# Antibody Fv mutations at the interface with a DUF3077 protein

The starting design was an antibody Fv that lay across the helices of a DUF3077 domain-containing protein from Pseudomonadaceae. All structures and binding outcomes here are computational predictions, untested by experiment.

Target sequence: MTGLDSDCKEALRYAIRNCPARTTGQLAAIDYAERAIRHGLNALSPLEQKTLALELGFWLTHYQRIQECSAPGPADVETAQTPALSPTSKID

Starting design: VH: EVQLVESGGGLVQPGGSLRLSCATSGFTFSDYEMSWVRQPPGKALEWLGFIDSRYNSYTTEYSASVKGRFSISRDNSQSILYLQMNTLRAEDSATYYCARSGDSGYGMNYWGQGTSVTVSS VL: DIVMTQSPSSLAVSAGEKVTMSCKSSQSLKLKFFGLNHLAWYQQKPGQSPKLLIYWASVRNSGVPDRFTGSGSGTDFTLTINGVQAEDLAVYYCKQFDKAHTFGGGTKLELK

Folding the sequences together gives this model.
């Protein structure tokens, strides 16, 4: 199941915010992610979807790990050390 | 051209310490995750840990086999990666490689030639 | 910790043959987004440093010949060499990069 549910949209927003946008591929993938958030994955060709996944996969992985560390669990969630997020600056 | 050159290997006694260096050039060092991997003679590769790029605040992760004994650091101004190895054991004898991630942060797509560490009495 | 199991430990083939080798993980390596899997393949030729071949289970690294194909998902992964050449003599390692990193034990490819 690879639809664009709200968790996937948040993962994409996280990736857009944190990707350094250094390469042509990264810039393209950011554009694709923005279109996918607005219009769904059907707005992208299969190649565009592949590019989005491959270029932003690092940030999607990081988002998933943050979510796993932030999930409710034993006593220390609010006081526990969280994994570091990307550098605190936003990439604009 | 991307270059990675490990140094600092040698013979050390059990319980001793050693610091390995990986001098880098040909890329913006702070933009990339850097890893250490070792290989005992005739055996499989073993990942030891990494230190992330500036995009994730240079956080570190370690394999269970070395956590608490080894630490990874980086000098971004000199473009040098370090591996501090403490409380060395005979099973730490290996060739030690440094490696740089690819542009999208996956896989170790540039590797040094390795430096040899021998732990023996 | 995620255990990576490679098989066979070694195999010998003739040049031009198709080779398939297996890598299995003790836990799913699947990212919940976009069907990506946290699996890479490395080649190490005798006396050389390792070289990245494949990442995200199926994406060839730059400069890797298209005779190398990665496939699989979840816990079961395969590296295929379609038309083995003499320069492919090496040990092949899979590596997971989901939680910490773990190499498999390697598959040694020999030419007859």
């Amino acid at each position: 199941m690879t639809g664009l549910d709200s968790d996937c949209k948040e993962a994409l927003r996280y990736a857009i915010r944190n990707c350094p946008a250094r390469t042509t591929g990264q810039l393209a993938a950011i554009d694709y992610a923005e279109r996918a958030i607005r219009h769904g994955l059907n707005a992208l060709s299969p190649l565009e979807q592949k590019t989005l996944a491959l270029e932003l996969g690092f940030w999607l992985t990081h988002y998933q790990r943050i979510q796993e560390c932030s999930a409710p669990g034993p006593a220390d969630v609010e006081t526990a050390q969280t994994p570091a997020l990307s550098p605190t600056s936003k990439i604009d | 051209e991307v270059q990675l050159v490990e140094s600092g290997g040698g013979l050390v006694q059990p319980g001793g310490s050693l610091r390995l260096s990986c001098a880098t050039s040909g890329f913006t060092f702070s933009d990339y995750e850097m890893s250490w991997v070792r290989q005992p003679p005739g055996k499989a590769l073993e990942w030891l840990g990494f230190i992330d790029s500036r995009y994730n605040s240079y956080t570190t992760e370690y394999s269970a086999s070395v956590k608490g004994r080894f630490s990874i650091s980086r000098d971004n101004s000199q473009s040098i990666l370090y591996l501090q190895m403490n409380t060395l054991r005979a099973e730490d004898s290996a060739t030690y490689y440094c490696a740089r991630s690819g542009d999208s942060g996956y896989g170790m797509n540039y590797w040094g030639q390795g430096t040899s560490v021998t732990v023996s009495s | 910790d995620i255990v990576m199991t490679q098989s066979p430990s070694s195999l010998a083939v003739s040049a031009g043959e198709k080779v398939t080798m297996s890598c299995k993980s003790s836990q799913s390596l699947k990212l919940k987004f976009f069907g990506l899997n946290h699996l890479a393949w490395y080649q190490q030729k005798p006396g050389q440093s390792p070289k990245l071949l494949i990442y995200w289970a199926s994406v060839r690294n730059s400069g890797v010949p298209d005779r190398f194909t990665g496939s699989g998902s979840g816990t079961d992964f395969t590296l295929t060499i379609n038309g083995v050449q003499a320069e492919d003599l090496a040990v092949y390692y899979c590596k997971q990069f989901d939680k910490a990193h773990t190499f498999g034990g390697g598959t040694k490819l020999e030419l007859k």

Numbering is sequential along each chain. Antibody residues are marked heavy or light, and all others belong to the target.

From CDR-L1, light Phe33 and light Phe34 packed into a largely hydrophobic patch that included Cys8, Ala11, Leu12, Leu41, Leu52 and Leu60, while light Lys32 formed a salt bridge with Asp7. CDR-L2 covered Leu54, and CDR-L3 reached Arg65 and Glu68. The heavy chain met Glu55, Phe58, His62 and the loop around Arg22. This design served as the first lead.

## Heavy-chain loops and adjoining light-chain contacts

Design 1 combined heavy p.Asp31Arg, heavy p.Asn56Ser and heavy p.Tyr106Asp. The original residues formed a salt bridge with Arg22, packed on His62 and packed on Phe58, respectively. The set was predicted to be neutral and was not kept. Heavy Arg31 lay against the like-charged Arg22, and the other two barely reached the target. In a shifted pose, heavy Tyr32 packed on Arg22 and heavy Asp103 made a backbone hydrogen bond with Gln26, perhaps compensating.

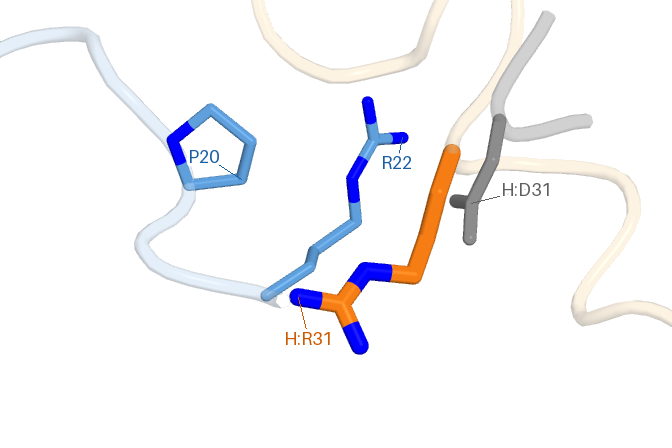
Heavy p.Asp31Arg near Pro20 and Arg22, with the old side chain gray, the new one orange and target residues blue. Dashes in these pictures mark polar contacts in a single prediction; the text counts only contacts that most of the models share.

Design 2 carried heavy p.Tyr32Asn, heavy p.Ser104Thr and light p.Trp56Leu. Heavy Tyr32 had no steady contact, heavy Ser104 hydrogen-bonded to Glu55, and light Trp56 covered Leu54 and Gly57. It came out far behind in the prediction, with no reliable pose. Losing the broad indole surface or crowding the serine site could have contributed.

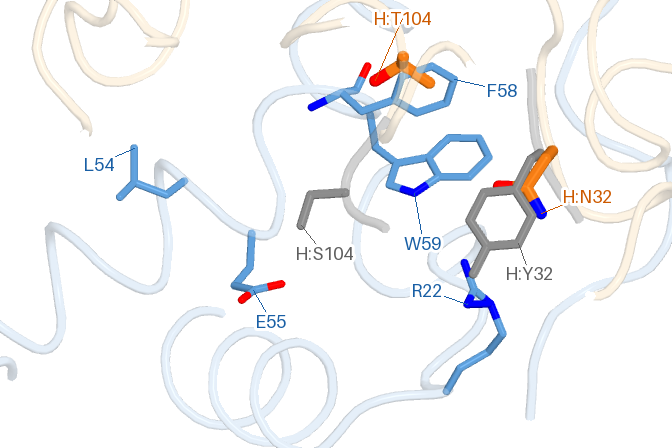
Heavy p.Ser104Thr and heavy p.Tyr32Asn, laid onto the earlier design's pose, near Arg22, Glu55 and Phe58.

In design 3, heavy p.Ser104Phe, heavy p.Tyr106Gly and light p.Leu36Ile replaced residues touching Glu55, Phe58 and Ala53, respectively. The predicted effect was strongly negative, and the complex could not be modelled confidently. Phenylalanine cannot replace a hydroxyl's hydrogen bond and glycine offers no side chain to pack, but the cause was not isolated.

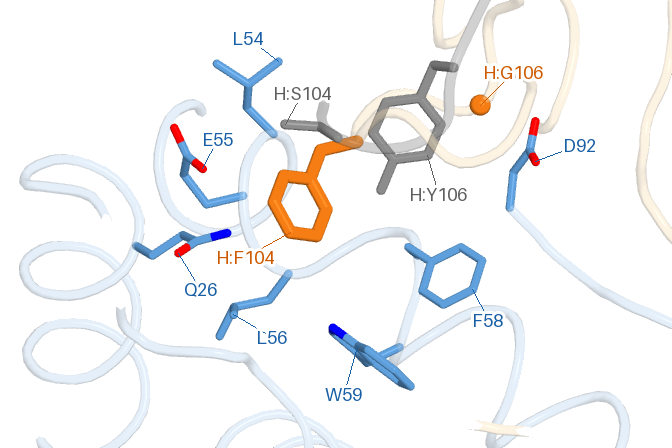
Heavy p.Ser104Phe and heavy p.Tyr106Gly near Gln26, Glu55 and Phe58.

## CDR-L3 and CDR-L1

Design 4 made one mutation, light p.Phe97Leu, where the backbone hydrogen-bonded to Arg65. It was predicted to be highly deleterious and gave no dependable pose. A backbone contact does not explain this, though the ring may have supported the surrounding loops.

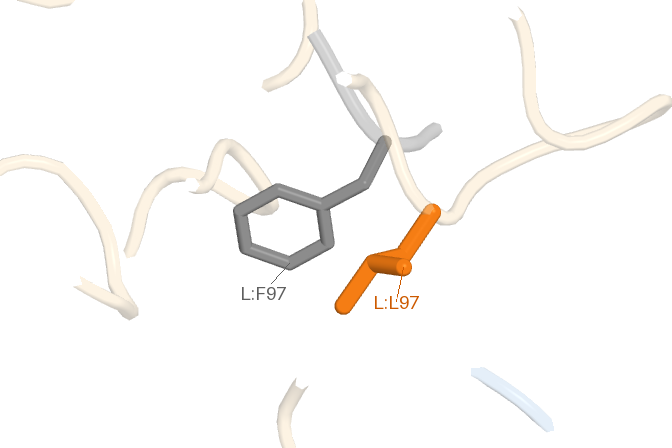
Light p.Phe97Leu, with no target residue close enough to be drawn.

Design 5 introduced light p.Phe33Tyr at a ring packed against Asp7, Cys8, Ala11, Leu60 and Tyr63. It was predicted to bind more tightly and became the current lead. Tyrosine retained that packing and added a hydrogen bond to Asp7, while a pose shift brought light Leu31 onto Thr61. A hydroxyl-bearing ring probably suited a hydrophobic site with an acidic edge.

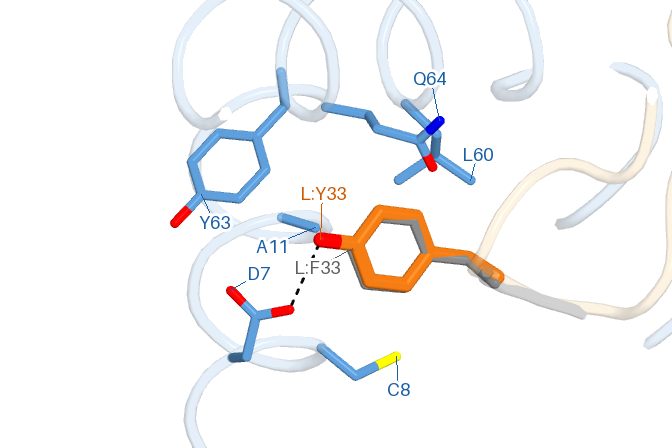
Light p.Phe33Tyr among Asp7, Cys8, Ala11, Leu60 and Tyr63.

Design 6 paired light p.Asp98Leu with light p.Lys99Arg. The aspartate held Arg65 by a salt bridge and a backbone hydrogen bond, and the lysine paired with Glu68. Predicted binding was about the same, so the lead stood. Light Arg99 preserved the Glu68 salt bridge, whereas light Leu98 only grazed Arg65 and Ser89, suggesting that the Arg65 pairing contributed little.

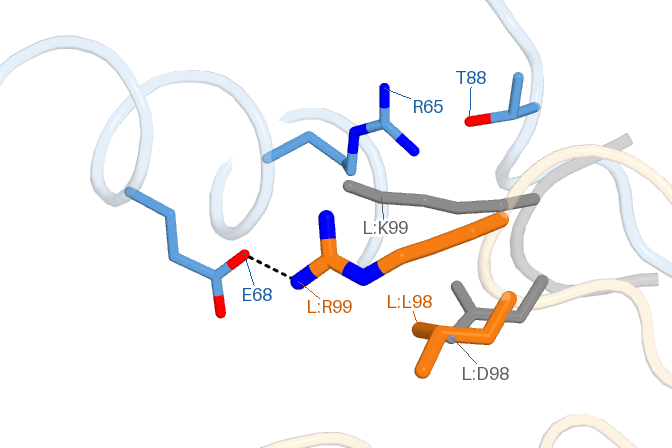
Light p.Lys99Arg and light p.Asp98Leu near Arg65 and Glu68.

## CDR-H2 and the light-chain contacts along the target helix

Design 7 brought together heavy p.Asn56Leu, light p.Leu31Ile and light p.Lys99Arg. Heavy Asn56 touched His62, light Leu31 packed on Leu60, Thr61 and Gln64, and light Lys99 paired with Glu68. It came out ahead in the prediction, and all three mutations entered the lead. As the pose shifted, heavy Leu56 packed against Phe58, Trp59 and His62. Light Ile31 made only faint contact, and light Arg99 sat near the like-charged Arg65 without the Glu68 bridge. Leucine's fit against the aromatic cluster was a plausible, unisolated source of the gain.

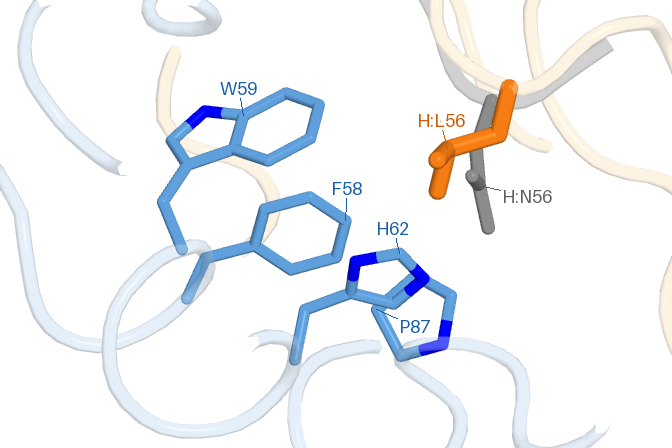
Heavy p.Asn56Leu beside Phe58, Trp59 and His62.

Design 8 tested heavy p.Asp52Arg, at a position without steady contact, and light p.His38Asn, where histidine packed on and hydrogen-bonded to Thr61. The predicted effect was positive, making this the current lead. Light Asn38 kept the hydrogen bond, and heavy Arg52 only brushed Phe58 and His62. Heavy Tyr106 lost a hydrogen bond to the Leu54 backbone, but light Ile31 settled onto Leu60 and Thr61, and heavy Ser104 onto Glu55. The benefit may have come from this reseating.

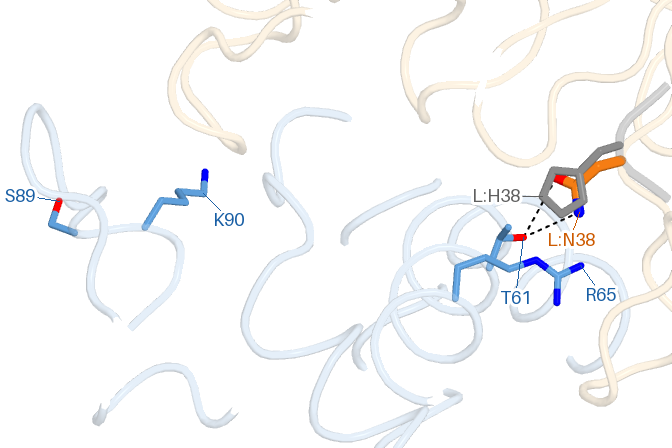
Light p.His38Asn near Thr61 and Arg65.

Design 9 comprised heavy p.Arg52Lys, light p.Ile31Asp and light p.Leu36Ile. Heavy Arg52 skimmed Phe58 and His62, light Ile31 packed on Leu60, Thr61 and Gln64, and light Leu36 rested on Ala53. It was predicted to bind far more weakly, and no credible pose emerged. Burying a carboxylate beside Leu60 was one likely cost, although light p.Leu36Ile had also appeared in design 3.

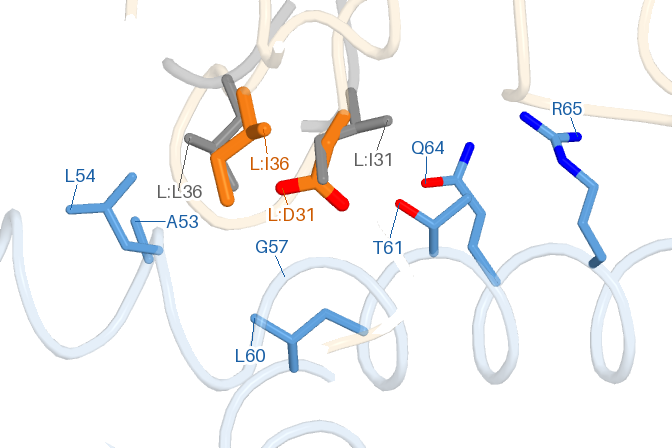
Light p.Ile31Asp and light p.Leu36Ile near Ala53, Leu60, Thr61 and Gln64.

Design 10 contained heavy p.Leu56Met, light p.Tyr33Ser and light p.Asp98Glu. These positions had contacted the aromatic cluster, the pocket beside Asp7, and Arg65, respectively. The combination was predicted to be severely deleterious, leaving the pose uncertain. Serine was the most suspect change, since it kept a hydroxyl but removed the pocket-filling ring.

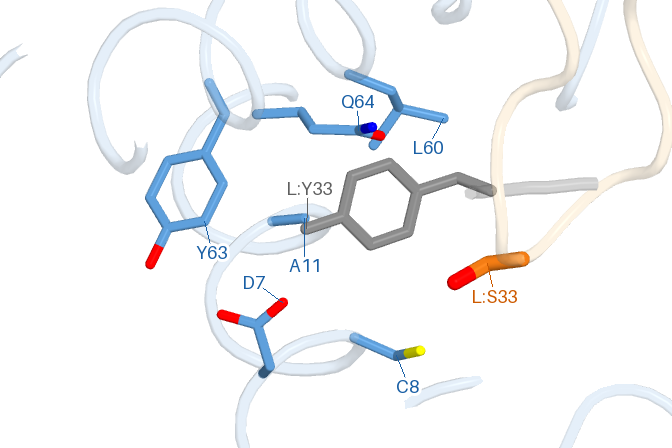
Light p.Tyr33Ser near Asp7, Cys8, Ala11, Leu60 and Tyr63.

## CDR-H3, CDR-L3 and CDR-L1

Design 11 joined heavy p.Ser104Tyr with light p.Ser28Arg and light p.Arg99Phe. Heavy Ser104 hydrogen-bonded to Gln26 and Glu55, light Ser28 had no steady contact, and light Arg99 lay against Arg65. In the prediction it fell far behind. Heavy Tyr104 packed on Gln26 without either hydrogen bond, light Phe99 packed on Arg65, and light Arg28 remained unengaged. Heavy Asp103 lost Thr23 and Gln26, and light Phe34 lost Cys8, possibly because the bulky tyrosine displaced the Fv.

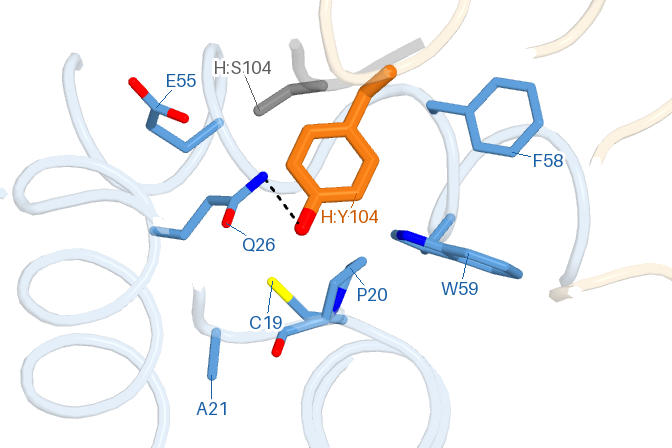
Heavy p.Ser104Tyr near Gln26, Glu55, Phe58 and Trp59.

In design 12, light p.Asp98His alone replaced the aspartate that packed and formed a salt bridge with Arg65. The predicted effect was neutral, and the mutation was not retained. Histidine just grazed Thr61 and Gln64, and the shifted pose lacked the heavy Ser104 bond to Gln26. As in design 6, the Arg65 salt bridge appeared dispensable.

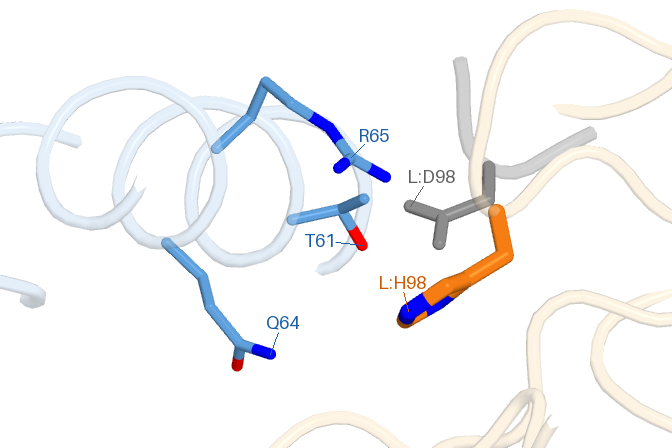
Light p.Asp98His near Thr61, Gln64 and Arg65.

Design 13 applied light p.Tyr33Asn to the residue that bonded to Asp7 and packed in the adjoining pocket. Much weaker binding was predicted. Asparagine touched only Cys8, light Ile31 lost Leu60 and Gln64, and heavy Ser104 lost Gln26, although light Arg99 gained a salt bridge with Glu68. A small polar group apparently could not substitute for an aromatic ring here.

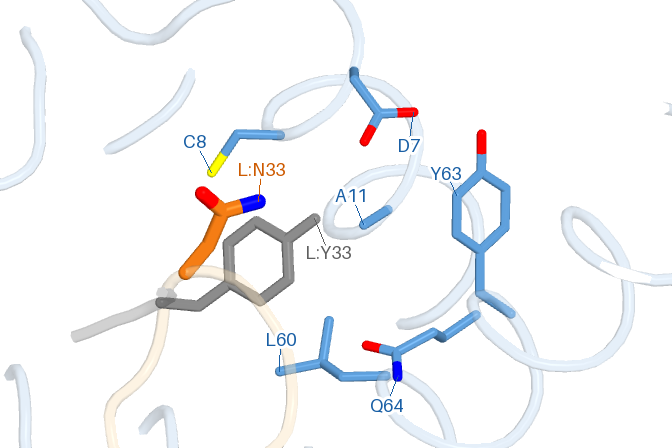
Light p.Tyr33Asn near Asp7, Cys8, Ala11, Leu60 and Tyr63.

Design 14 altered two CDR-H3 residues without steady target contacts, through heavy p.Ser101Asp and heavy p.Asn109Gln. It came out behind in the prediction. Neither replacement engaged the target, so the contacts offered no explanation, though loop shape may have been affected.

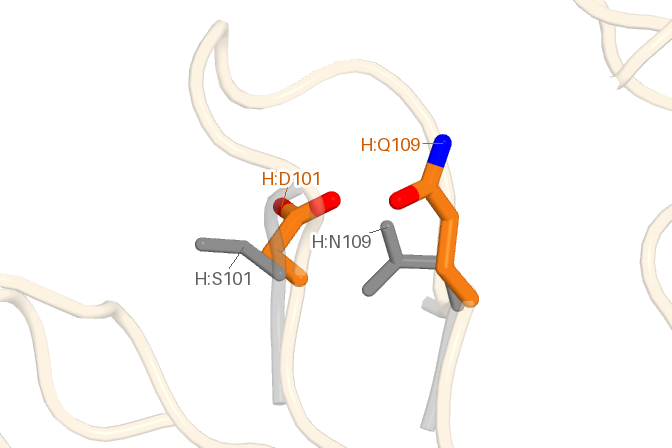
Heavy p.Ser101Asp and heavy p.Asn109Gln, with no target residue close enough to be drawn.

## The surface around target Trp59 and Leu60

Design 15 coupled heavy p.Leu56Val, at the contact with Phe58, Trp59 and His62, to heavy p.Ser104Asn, at the contact with Gln26 and Glu55. The pair was predicted to be strongly deleterious. Asparagine kept both hydrogen bonds, but the shorter valine reached only Trp59. Lost packing may have mattered, as might extra bulk at heavy position 104.

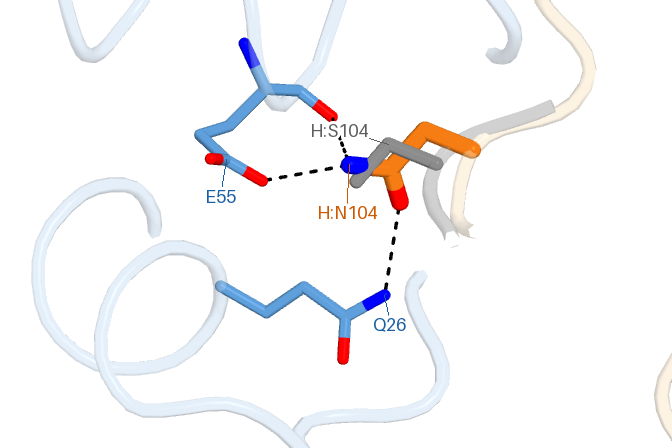
Heavy p.Ser104Asn beside Gln26 and Glu55.

Design 16 carried heavy p.Leu56Phe, light p.Ile31Leu and light p.Trp56Ala. Heavy Leu56 met the aromatic cluster, light Ile31 met Leu60, Thr61 and Gln64, and light Trp56 spanned Leu54, Gly57 and Phe58. The predicted effect was large and negative. The first two replacements kept their partners, but light Ala56 scarcely reached Leu54. The pose shifted, with heavy Tyr106 gaining Gly57, light Leu36 gaining Leu54 and heavy Ser104 losing Gln26. Removal of the indole was the likeliest cause, consistent with design 2.

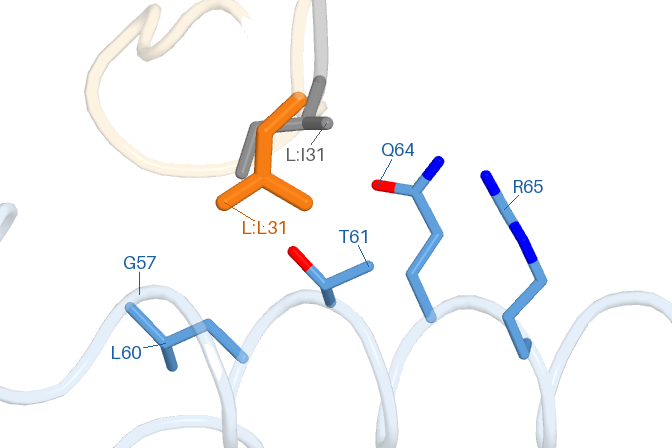
Light p.Ile31Leu near Leu60, Thr61 and Gln64.

Design 17 combined heavy p.Tyr55Ala, where tyrosine packed on Pro20 and Trp59, with light p.Arg99Gln, where arginine lay on Arg65. It was predicted to bind more weakly. Alanine retained only Trp59, glutamine barely met Arg65, and both the heavy Ser104 bond to Gln26 and the light Asp98 packing on Arg65 disappeared. Reduced packing seemingly outweighed any relief of charge repulsion.

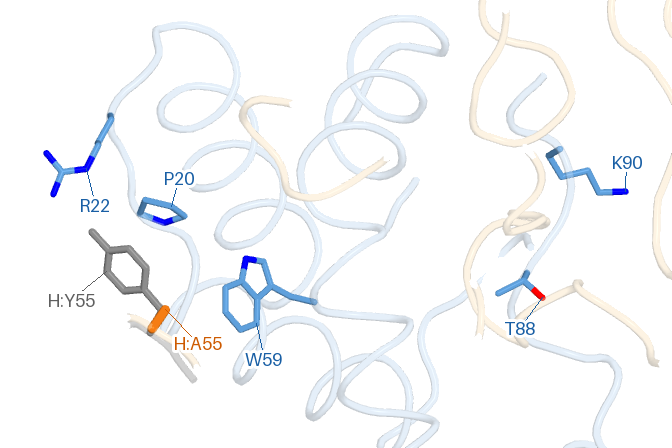
Heavy p.Tyr55Ala near Pro20, Arg22 and Trp59.

Design 18 placed light p.Ile31Pro at the contact with Leu60, Thr61 and Gln64. It came out far behind in the prediction. Proline only brushed Thr61 and Gln64, while heavy Asp103 lost Thr23 and Gln26 and heavy Ser104 stopped packing on Glu55. Its constrained backbone may have reshaped CDR-L1 and tilted the Fv.

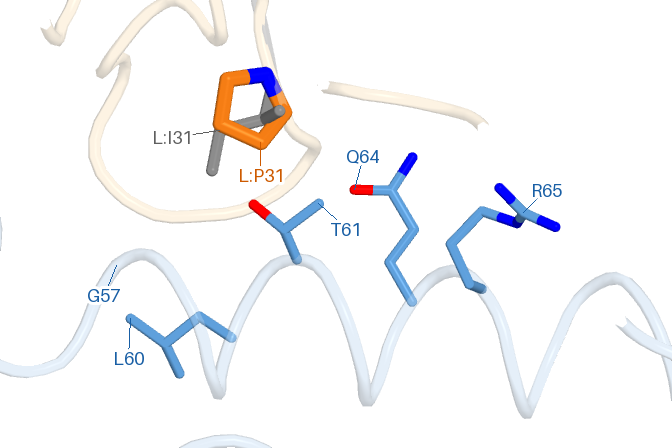
Light p.Ile31Pro near Leu60, Thr61 and Gln64.

## The resulting interface

Design 8 was the best overall, with a confidently modelled interface, and was predicted to bind far more tightly than the starting design. It carried heavy p.Asp52Arg and p.Asn56Leu, plus light p.Leu31Ile, p.Phe33Tyr, p.His38Asn and p.Lys99Arg.

Final design: VH: EVQLVESGGGLVQPGGSLRLSCATSGFTFSDYEMSWVRQPPGKALEWLGFIRSRYLSYTTEYSASVKGRFSISRDNSQSILYLQMNTLRAEDSATYYCARSGDSGYGMNYWGQGTSVTVSS VL: DIVMTQSPSSLAVSAGEKVTMSCKSSQSLKIKYFGLNNLAWYQQKPGQSPKLLIYWASVRNSGVPDRFTGSGSGTDFTLTINGVQAEDLAVYYCKQFDRAHTFGGGTKLELK

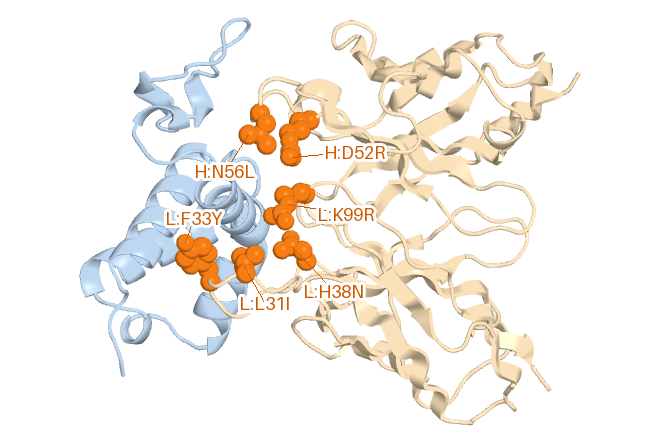
The final complex, with the target pale blue, the Fv pale orange and side chains that differ from the start as orange spheres.

The predictions favored a hydrophobic CDR-L1 anchor around target Leu60: an aromatic ring at light 33, preferably tyrosine to bond with Asp7, and leucine or isoleucine at light 31. Light Phe34 and light Lys32 completed this anchor but were never varied. Mostly on evidence from combined mutations, they also favored light Trp56 over Leu54 and Gly57, heavy Leu56 against Phe58, Trp59 and His62, heavy Tyr55 at Pro20, a small polar heavy Ser104 between Gln26 and Glu55, and light Asn38 bonded to Thr61.

The salt bridge from light 98 to Arg65 mattered little in the models. The clearest changes to avoid were a small polar residue at light 33, proline at light 31 and leucine in place of light Phe97. Every design that enlarged heavy Ser104 or shrank light Trp56 was also predicted to bind far more weakly, though neither change was tested alone.